A binder for this site faces a mixed chemical problem: nonpolar side chains on the target's helices lie beside glutamates and exposed backbone groups, so covering the oily surface also means accommodating charge and hydrogen bonds. The target is a PqqD family chaperone of lasso peptide biosynthesis from Bacillales, and the binder is a nanobody, numbered sequentially along its chain.

Target sequence: MSTNQSLLPARPIQRETGNIASDMNGEKVLLNVNKGKYFNLGEIGGVIWELLEQPMSIRSIVDQLLSIYAVERATCEQQLLAFLDQLLDEGLIFMHDEVRD

Starting nanobody: DVQLVESGGGVVQPGGSLRLSCVASGYTFSSLFMGWYRQAPGKEREKVAHIADSGSTEYADSAKGRFTISRDESKNTVYLQMNSLRPEDTAAYYCRAEVIRPGGNYWGQGTLVTVSS

The predicted pose of the binder on its target:
Amino acid sequence: MSTNQSLLPARPIQRETGNIASDMNGEKVLLNVNKGKYFNLGEIGGVIWELLEQPMSIRSIVDQLLSIYAVERATCEQQLLAFLDQLLDEGLIFMHDEVRD
Amino acid sequence: DVQLVESGGGVVQPGGSLRLSCVASGYTFSSLFMGWYRQAPGKEREKVAHIADSGSTEYADSAKGRFTISRDESKNTVYLQMNSLRPEDTAAYYCRAEVIRPGGNYWGQGTLVTVSS
């Protein structure tokens, strides 16, 4: 998982099934049914989670976030990569197209 | 772990001014947004102002022209300068920071502002 977690810019990312999502005070909270664990994704993390209903590249996610939020690209990219890494480690997302490197 | 601590609330006459401060402490990070929300008794919490890491600001209609949000990155502090205060501005004011990470929304405990004669 960790070596395969190379969040390569071209490989689309998508959310896994098996999570129940709720909006709580503007924040997205997931319950992973199989693990019995809660994950609070926050407000911006919730937006990212909704985008990942469909496969998306990291570049596309960044572009979408910058179209919504007037924030610095570098800060957004740095935080997004760390966030996606955490979601991948928890099995909440996966990477598509492992053979198209 | 991030903590947000508000200060600067108090009792002031209509037309007066107050300056709220919110100091972020704990893990060093740059938030994408910091901002101020308020909640009057019996009402829903509402956004007042926010400022992005780019410096871009946004204000609720009720705050435009009277309130100014700013930040001092060297002190990890966000300010809300409130001028021309009205009784309807009476509320608990909360600082919020938004980042992209699990558990990444942070709220302060609030500071009370009362505008009355």

The structures here are computed models, so every effect on binding is a prediction, not a measurement. Each variant changes the template, meaning the best nanobody so far, and is compared with it.

What happens when L32R and P102H are made together? Leu32 in CDR1 rests against the target's Ile44, Val71, Thr75 and Gln79, and Pro102 in CDR3 against its Phe83 and Gln86.

Result: Predicted binding is far weaker, and no reliable pose emerges. Arginine may suit Leu32's largely nonpolar surroundings badly, but this variant cannot separate the two changes.

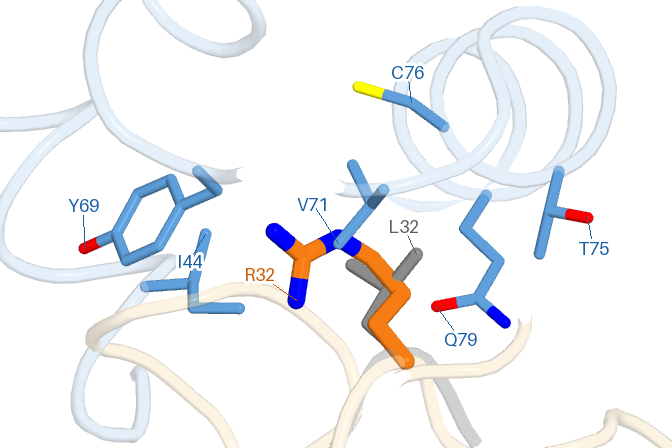
L32R overlaid on the template's pose near target Ile44, Val71, Thr75 and Gln79, with the old side chain gray, the new one orange and target residues blue. Only one of the repeated predictions is pictured each time, with dashes for its possible hydrogen bonds; a bond that most other predictions lack is treated as absent in the text.

What does N105S do? Asn105 in CDR3 touches the target's Glu27 and hydrogen-bonds to it.

Result: Computed binding goes up, and this variant becomes the template. Serine keeps both interactions. Elsewhere, Leu32 gains target Cys76 and Ala52 gains target Val71, which Phe33 loses. The smaller side chain may let the nanobody settle differently.

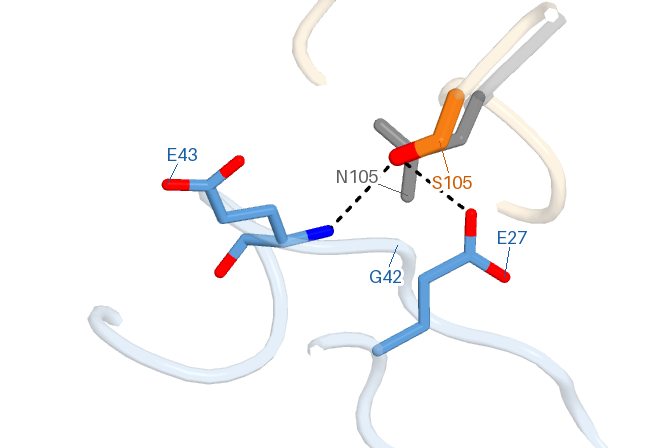
N105S beside target Glu27, Gly42 and Glu43.

How does F33W fare? Phe33 in CDR1 lies against the target's Ile44 and Tyr69.

Result: Predicted binding is about the same, so the template stays. Tryptophan touches target Glu43 instead, perhaps trading one contact surface for another of similar worth.

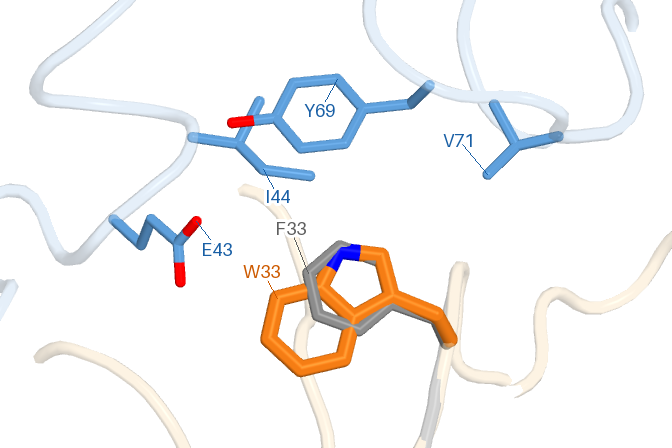
F33W with target Glu43, Ile44, Tyr69 and Val71.

What follows from I100W with R101M, both in CDR3? Ile100 nestles among the target's Ile44, Ile48, Gln79, Leu80 and Phe83, and its backbone hydrogen-bonds to Gln79. Arg101 only grazes target Leu41 and Phe83.

Result: This is a much poorer predicted binder, with no dependable placement. Tryptophan could be too large for the hollow between the helices, though the loss of arginine may contribute.

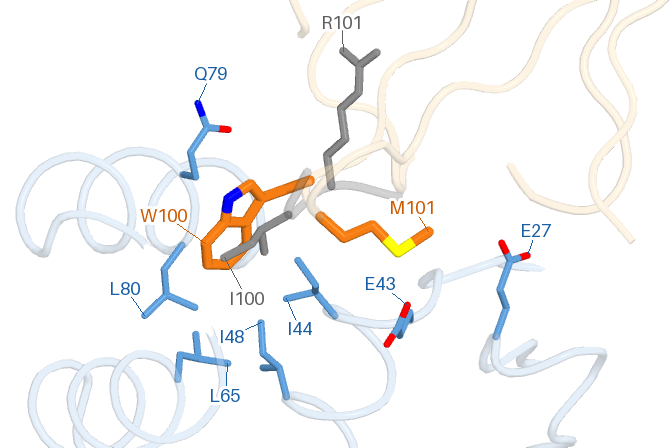
I100W and R101M, with target residues including Ile44, Ile48, Gln79 and Leu80.

What about L32Q with R96L? Leu32 contacts the target's Ile44, Val71, Thr75 and Cys76, while Arg96 in CDR3 forms a salt bridge with its Glu43.

Result: Computed binding goes down sharply, and the pose is uncertain. The pair puts a polar amide on a nonpolar patch and removes a charge partner, and either could be responsible.

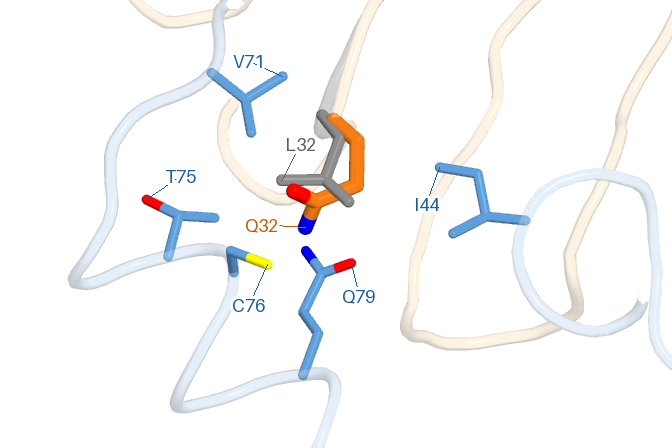
L32Q overlaid on the template's pose, among target Ile44, Val71, Thr75, Cys76 and Gln79.

How does S30D compare? Ser30 in CDR1 hydrogen-bonds through its backbone to the target's Gln79.

Result: Computed binding is essentially unchanged, and the change is not kept. Aspartate makes the same bond, which presumably depends little on the side chain.

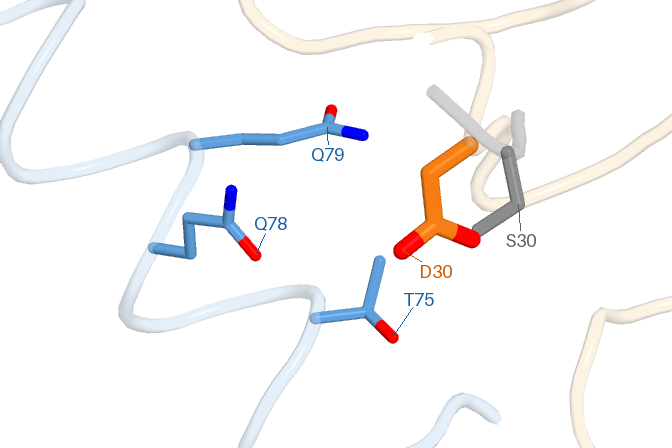
S30D near target Thr75, Gln78 and Gln79.

What is the effect of D53S? Asp53 in CDR2 sits against the target's Val71 and Glu72, hydrogen-bonding to the Glu72 backbone and to Thr75.

Result: Predicted binding is much weaker, with no trustworthy pose. A carboxylate accepts hydrogen bonds well where a loop leads into a helix, and serine, shorter and neutral, probably cannot substitute.

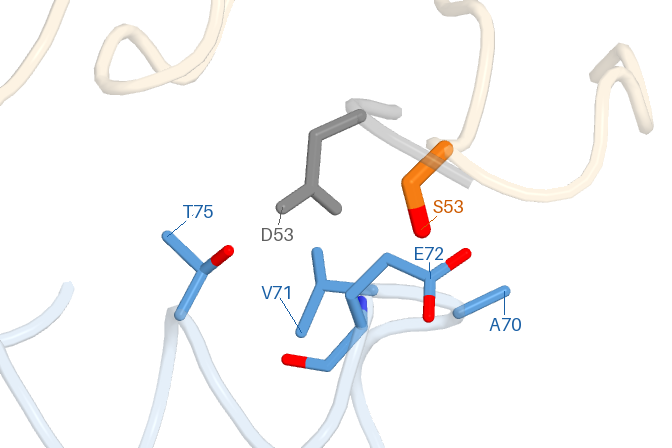
D53S overlaid on the template's pose beside target Ala70, Val71, Glu72 and Thr75.

What does I100F do? Ile100 occupies the hollow lined by the target's Ile44, Ile48, Gln79, Leu80 and Phe83.

Result: The variant is a far poorer predicted binder and cannot be placed with confidence. Phenylalanine is also nonpolar, so shape is the likely problem. Like tryptophan, it brings a rigid ring into space that fits a compact, branched side chain.

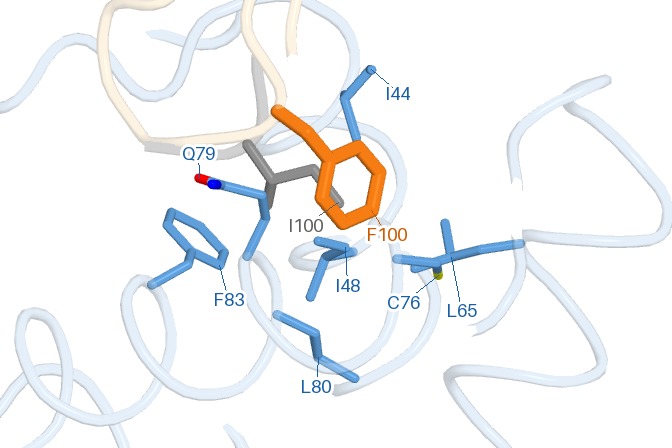
I100F among target residues including Ile44, Ile48, Leu80 and Phe83.

What if D53S is paired with S54R? Both CDR2 residues touch the target's Val71 and Glu72. Asp53 hydrogen-bonds to the target's Glu72 backbone and Thr75, and Ser54 to its Ala70 backbone.

Result: Computed binding goes down steeply, leaving no settled pose. D53S does this alone, so all that can be said of arginine is that it offers no rescue, despite the target glutamate nearby.

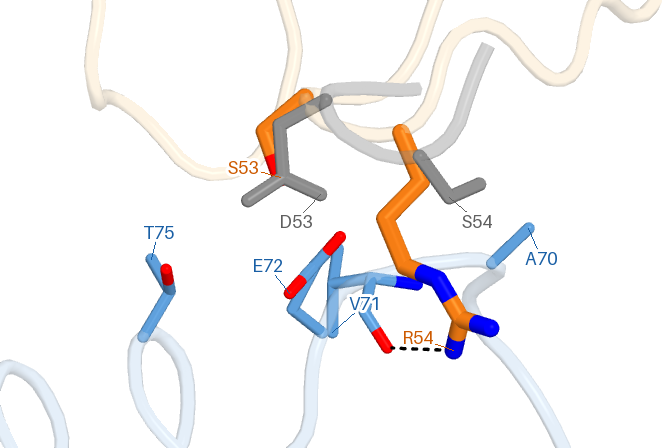
D53S and S54R beside target Ala70, Val71, Glu72 and Thr75.

How does R101T fare? Arg101 makes only glancing contact with the target's Leu41 and Phe83.

Result: Predicted binding is weaker. Threonine brushes the same residues and target Asn40, while the binder's Glu98 now lies near target Glu27. Losing a positive charge may matter on this acidic target even without close contact.

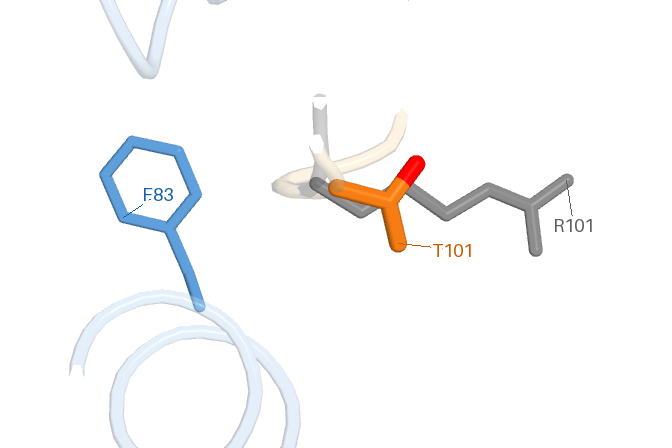
R101T near target Phe83.

What does P102H do alone? Pro102 leans on the target's Phe83 and Gln86.

Result: This is a better predicted binder and the new template. Histidine keeps only Gln86, but Val99 reaches target Gln79, Gly104 pairs its backbone with target Asn40, and the Ser105 backbone bonds to target Glu27. CDR2 loses some contacts, including the bond from Asp53 to target Thr75. Removing proline may free CDR3 to adjust, and the gain points to L32R as the trouble in the first variant.

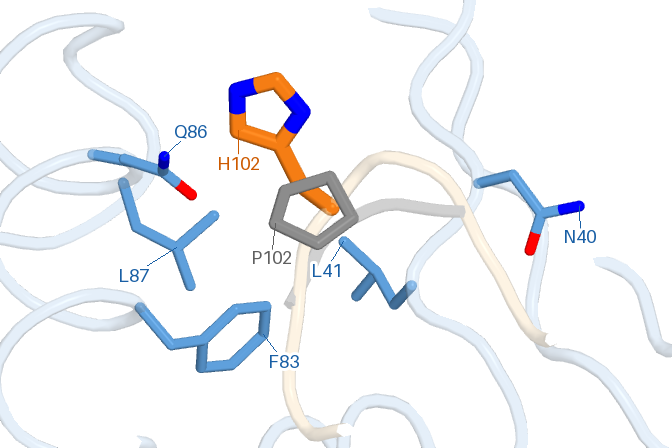
P102H with target Asn40, Leu41, Phe83, Gln86 and Leu87.

What happens with D53K and E98I? Asp53 touches the target's Val71 and Glu72 and bonds to the Glu72 backbone. Glu98 in CDR3 hydrogen-bonds to the backbone of target Glu43 and Ile44, though close to Glu43's negative charge.

Result: Predicted binding is far weaker, and no convincing pose is found. Both changes remove carboxylates that probably cap backbone NH groups at the starts of helices, which neither replacement can do. Their separate costs are unknown.

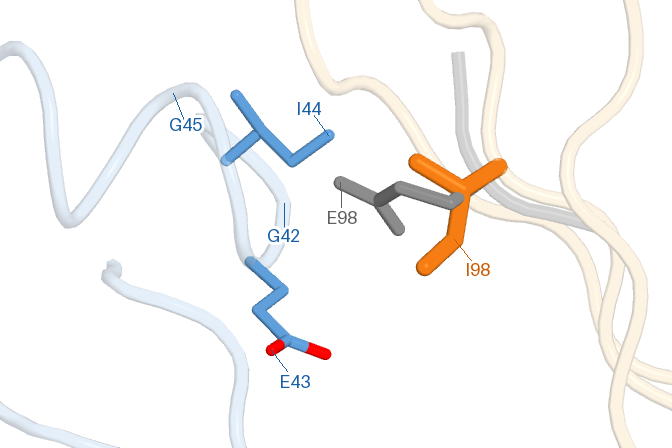
E98I overlaid on the template's pose beside target Gly42, Glu43, Ile44 and Gly45.

What is the effect of V99I? Val99 in CDR3 rests on the target's Gln79.

Result: Computed binding goes down. Isoleucine only skims Gln79, while Asp53 regains target Thr75 and Ser54 regains target Glu72. These small shifts do not clearly explain the loss.

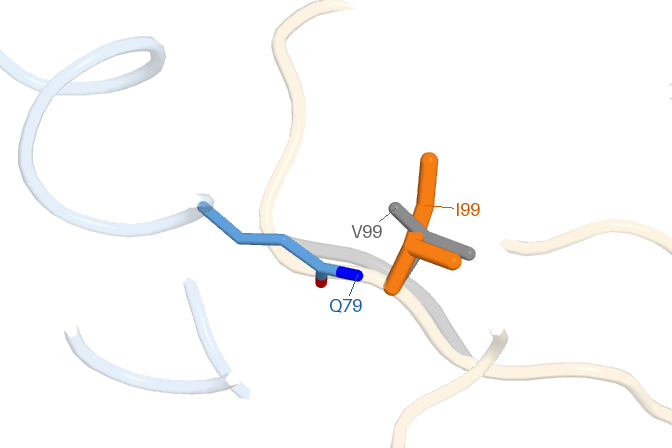
V99I beside target Gln79.

And V99T? It puts a hydroxyl in place of one methyl on the valine that touches target Gln79.

Result: The variant is a much poorer predicted binder. Threonine still touches Gln79, but Leu32 no longer does. Arg96 loses packing against target Glu43 and forms a salt bridge with target Glu27, which Glu98 also approaches, and Asp53 regains target Thr75. Polarity here may unsettle the loop, though the contacts hardly account for so large a drop.

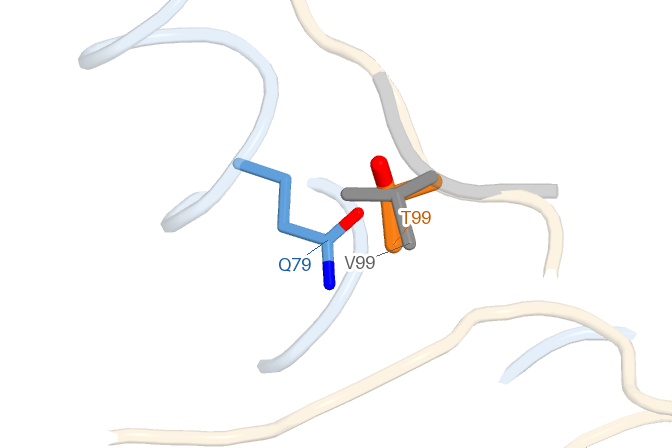
V99T beside target Gln79.

What do V99I and H102I do together? Val99 touches the target's Gln79, and His102 its Gln86.

Result: Predicted binding is stronger, and both changes enter the template. Ile102 covers target Phe83, Gln86 and Leu87, with a backbone hydrogen bond to Gln86, while Ile99 only skims Gln79. CDR2 recovers its contacts, although Ile100 loses target Ile48 and Leu80, and Gly104 loses target Asn40. Since V99I alone lowers computed binding, the gain probably comes from Ile102 matching this nonpolar helix face.

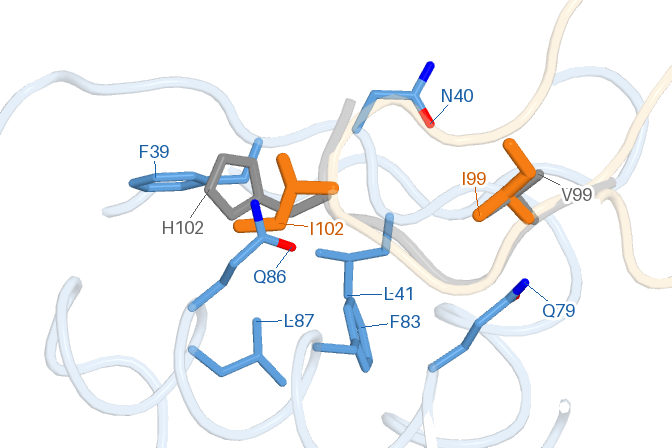
V99I and H102I, with target residues including Gln79, Phe83, Gln86 and Leu87.

What does R96D do? Arg96 lies against the target's Glu43 and forms a salt bridge with it.

Result: Computed binding goes down. Aspartate makes no lasting target contact, although Phe33 picks up target Val71 and Ile99 target Gln79. The likely cost is exchanging an attraction for a negative charge near the target's glutamates.

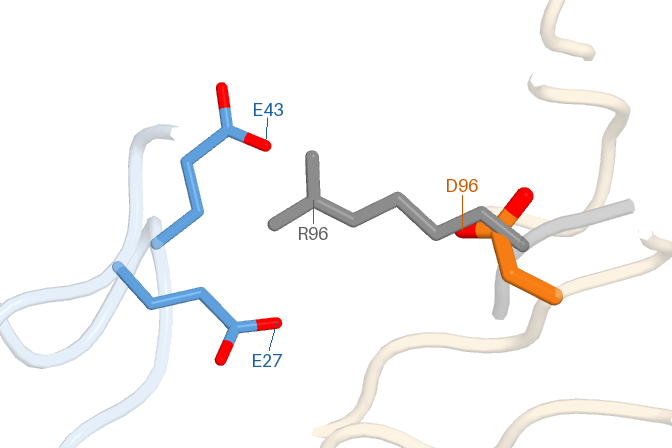
R96D near target Glu27 and Glu43.

How does I99L compare? Ile99 has only slight contact with the target's Gln79.

Result: Predicted binding holds about level, and isoleucine stays. Leucine is just as marginal at the interface, so the target seems indifferent between these isomers.

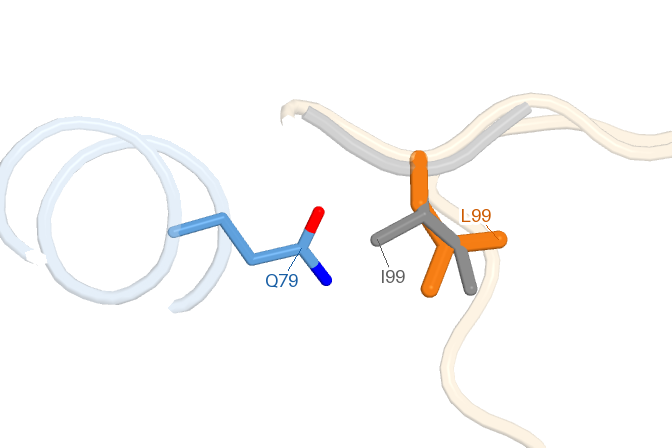
I99L beside target Gln79.

What follows from A52I? Ala52 in CDR2 touches the target's Val71.

Result: This is a poorer predicted binder. Isoleucine adds target Ala70, but Leu32 loses target Cys76, Asp53 its bond to target Thr75, and Ser54 its contact with Val71. The extra bulk may push neighboring residues off the surface.

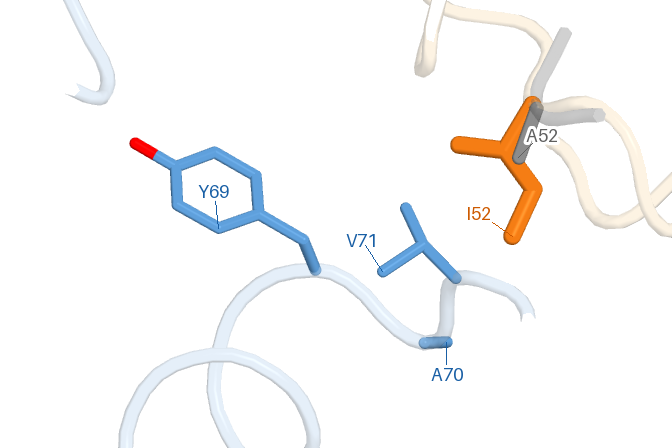
A52I with target Tyr69, Ala70 and Val71.

What happens when F33Y accompanies G103I? Phe33 contacts the target's Ile44 and Tyr69, and Gly103 in CDR3 shares a backbone hydrogen bond with its Asn40.

Result: Predicted binding is weaker. Tyrosine keeps the ring's contacts and hydrogen-bonds to target Glu43, while Ile103 merely grazes Asn40, whose backbone bond passes to Gly104. Ile102 adds target Phe39, and Arg96 gains a salt bridge to target Glu27 but loses packing on Glu43. Replacing flexible glycine may distort the loop, but neither change is tested alone.

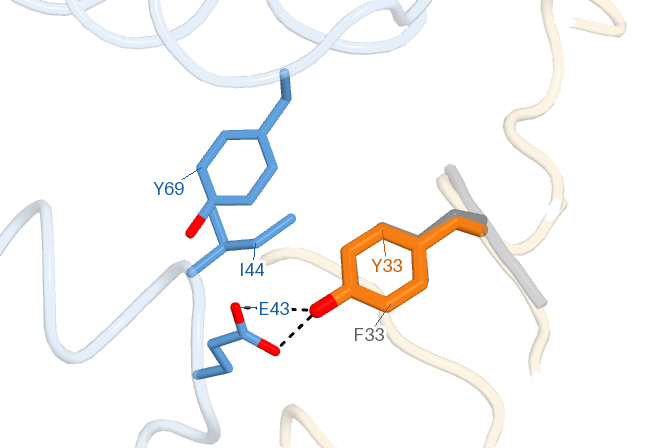
F33Y with target Glu43, Ile44 and Tyr69.

The best design overall carries V99I, P102I and N105S. It is a far better predicted binder than the starting nanobody, and its interface is modeled with confidence.

Final nanobody: DVQLVESGGGVVQPGGSLRLSCVASGYTFSSLFMGWYRQAPGKEREKVAHIADSGSTEYADSAKGRFTISRDESKNTVYLQMNSLRPEDTAAYYCRAEIIRIGGSYWGQGTLVTVSS

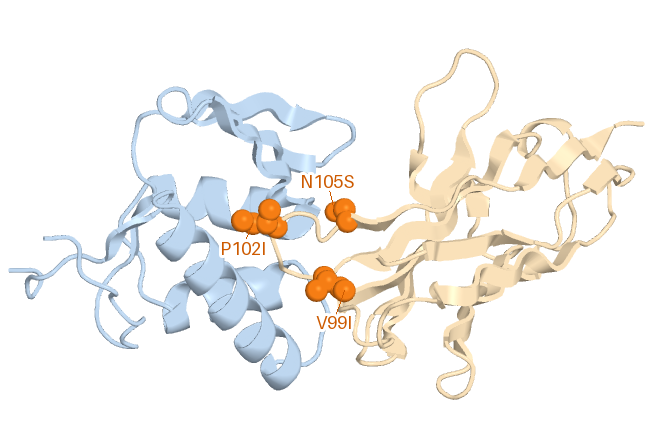
The final complex, with the target pale blue, the binder pale orange and side chains that differ from the start shown as orange spheres.

For this target, the predictions favor compact nonpolar side chains on the helices: Leu32 against target Ile44 and Val71, Ile100 between target Ile44 and Phe83, and Ile102 over target Phe83 and Leu87. Around them, they favor Asp53 at the target's Glu72 backbone and Arg96 opposite its Glu43. Glu98 and Gly103 make backbone-directed hydrogen bonds that look worth keeping, though neither is changed alone. Small residues suit binder positions 52 and 105, arginine is preferred to threonine at 101, and positions 30 and 33 accept aspartate and tryptophan, respectively. The predictions argue against aromatic rings at 100, bulk at 52, negative charge at 96, loss of the carboxylate at 53, and polar side chains at 99 and probably 32.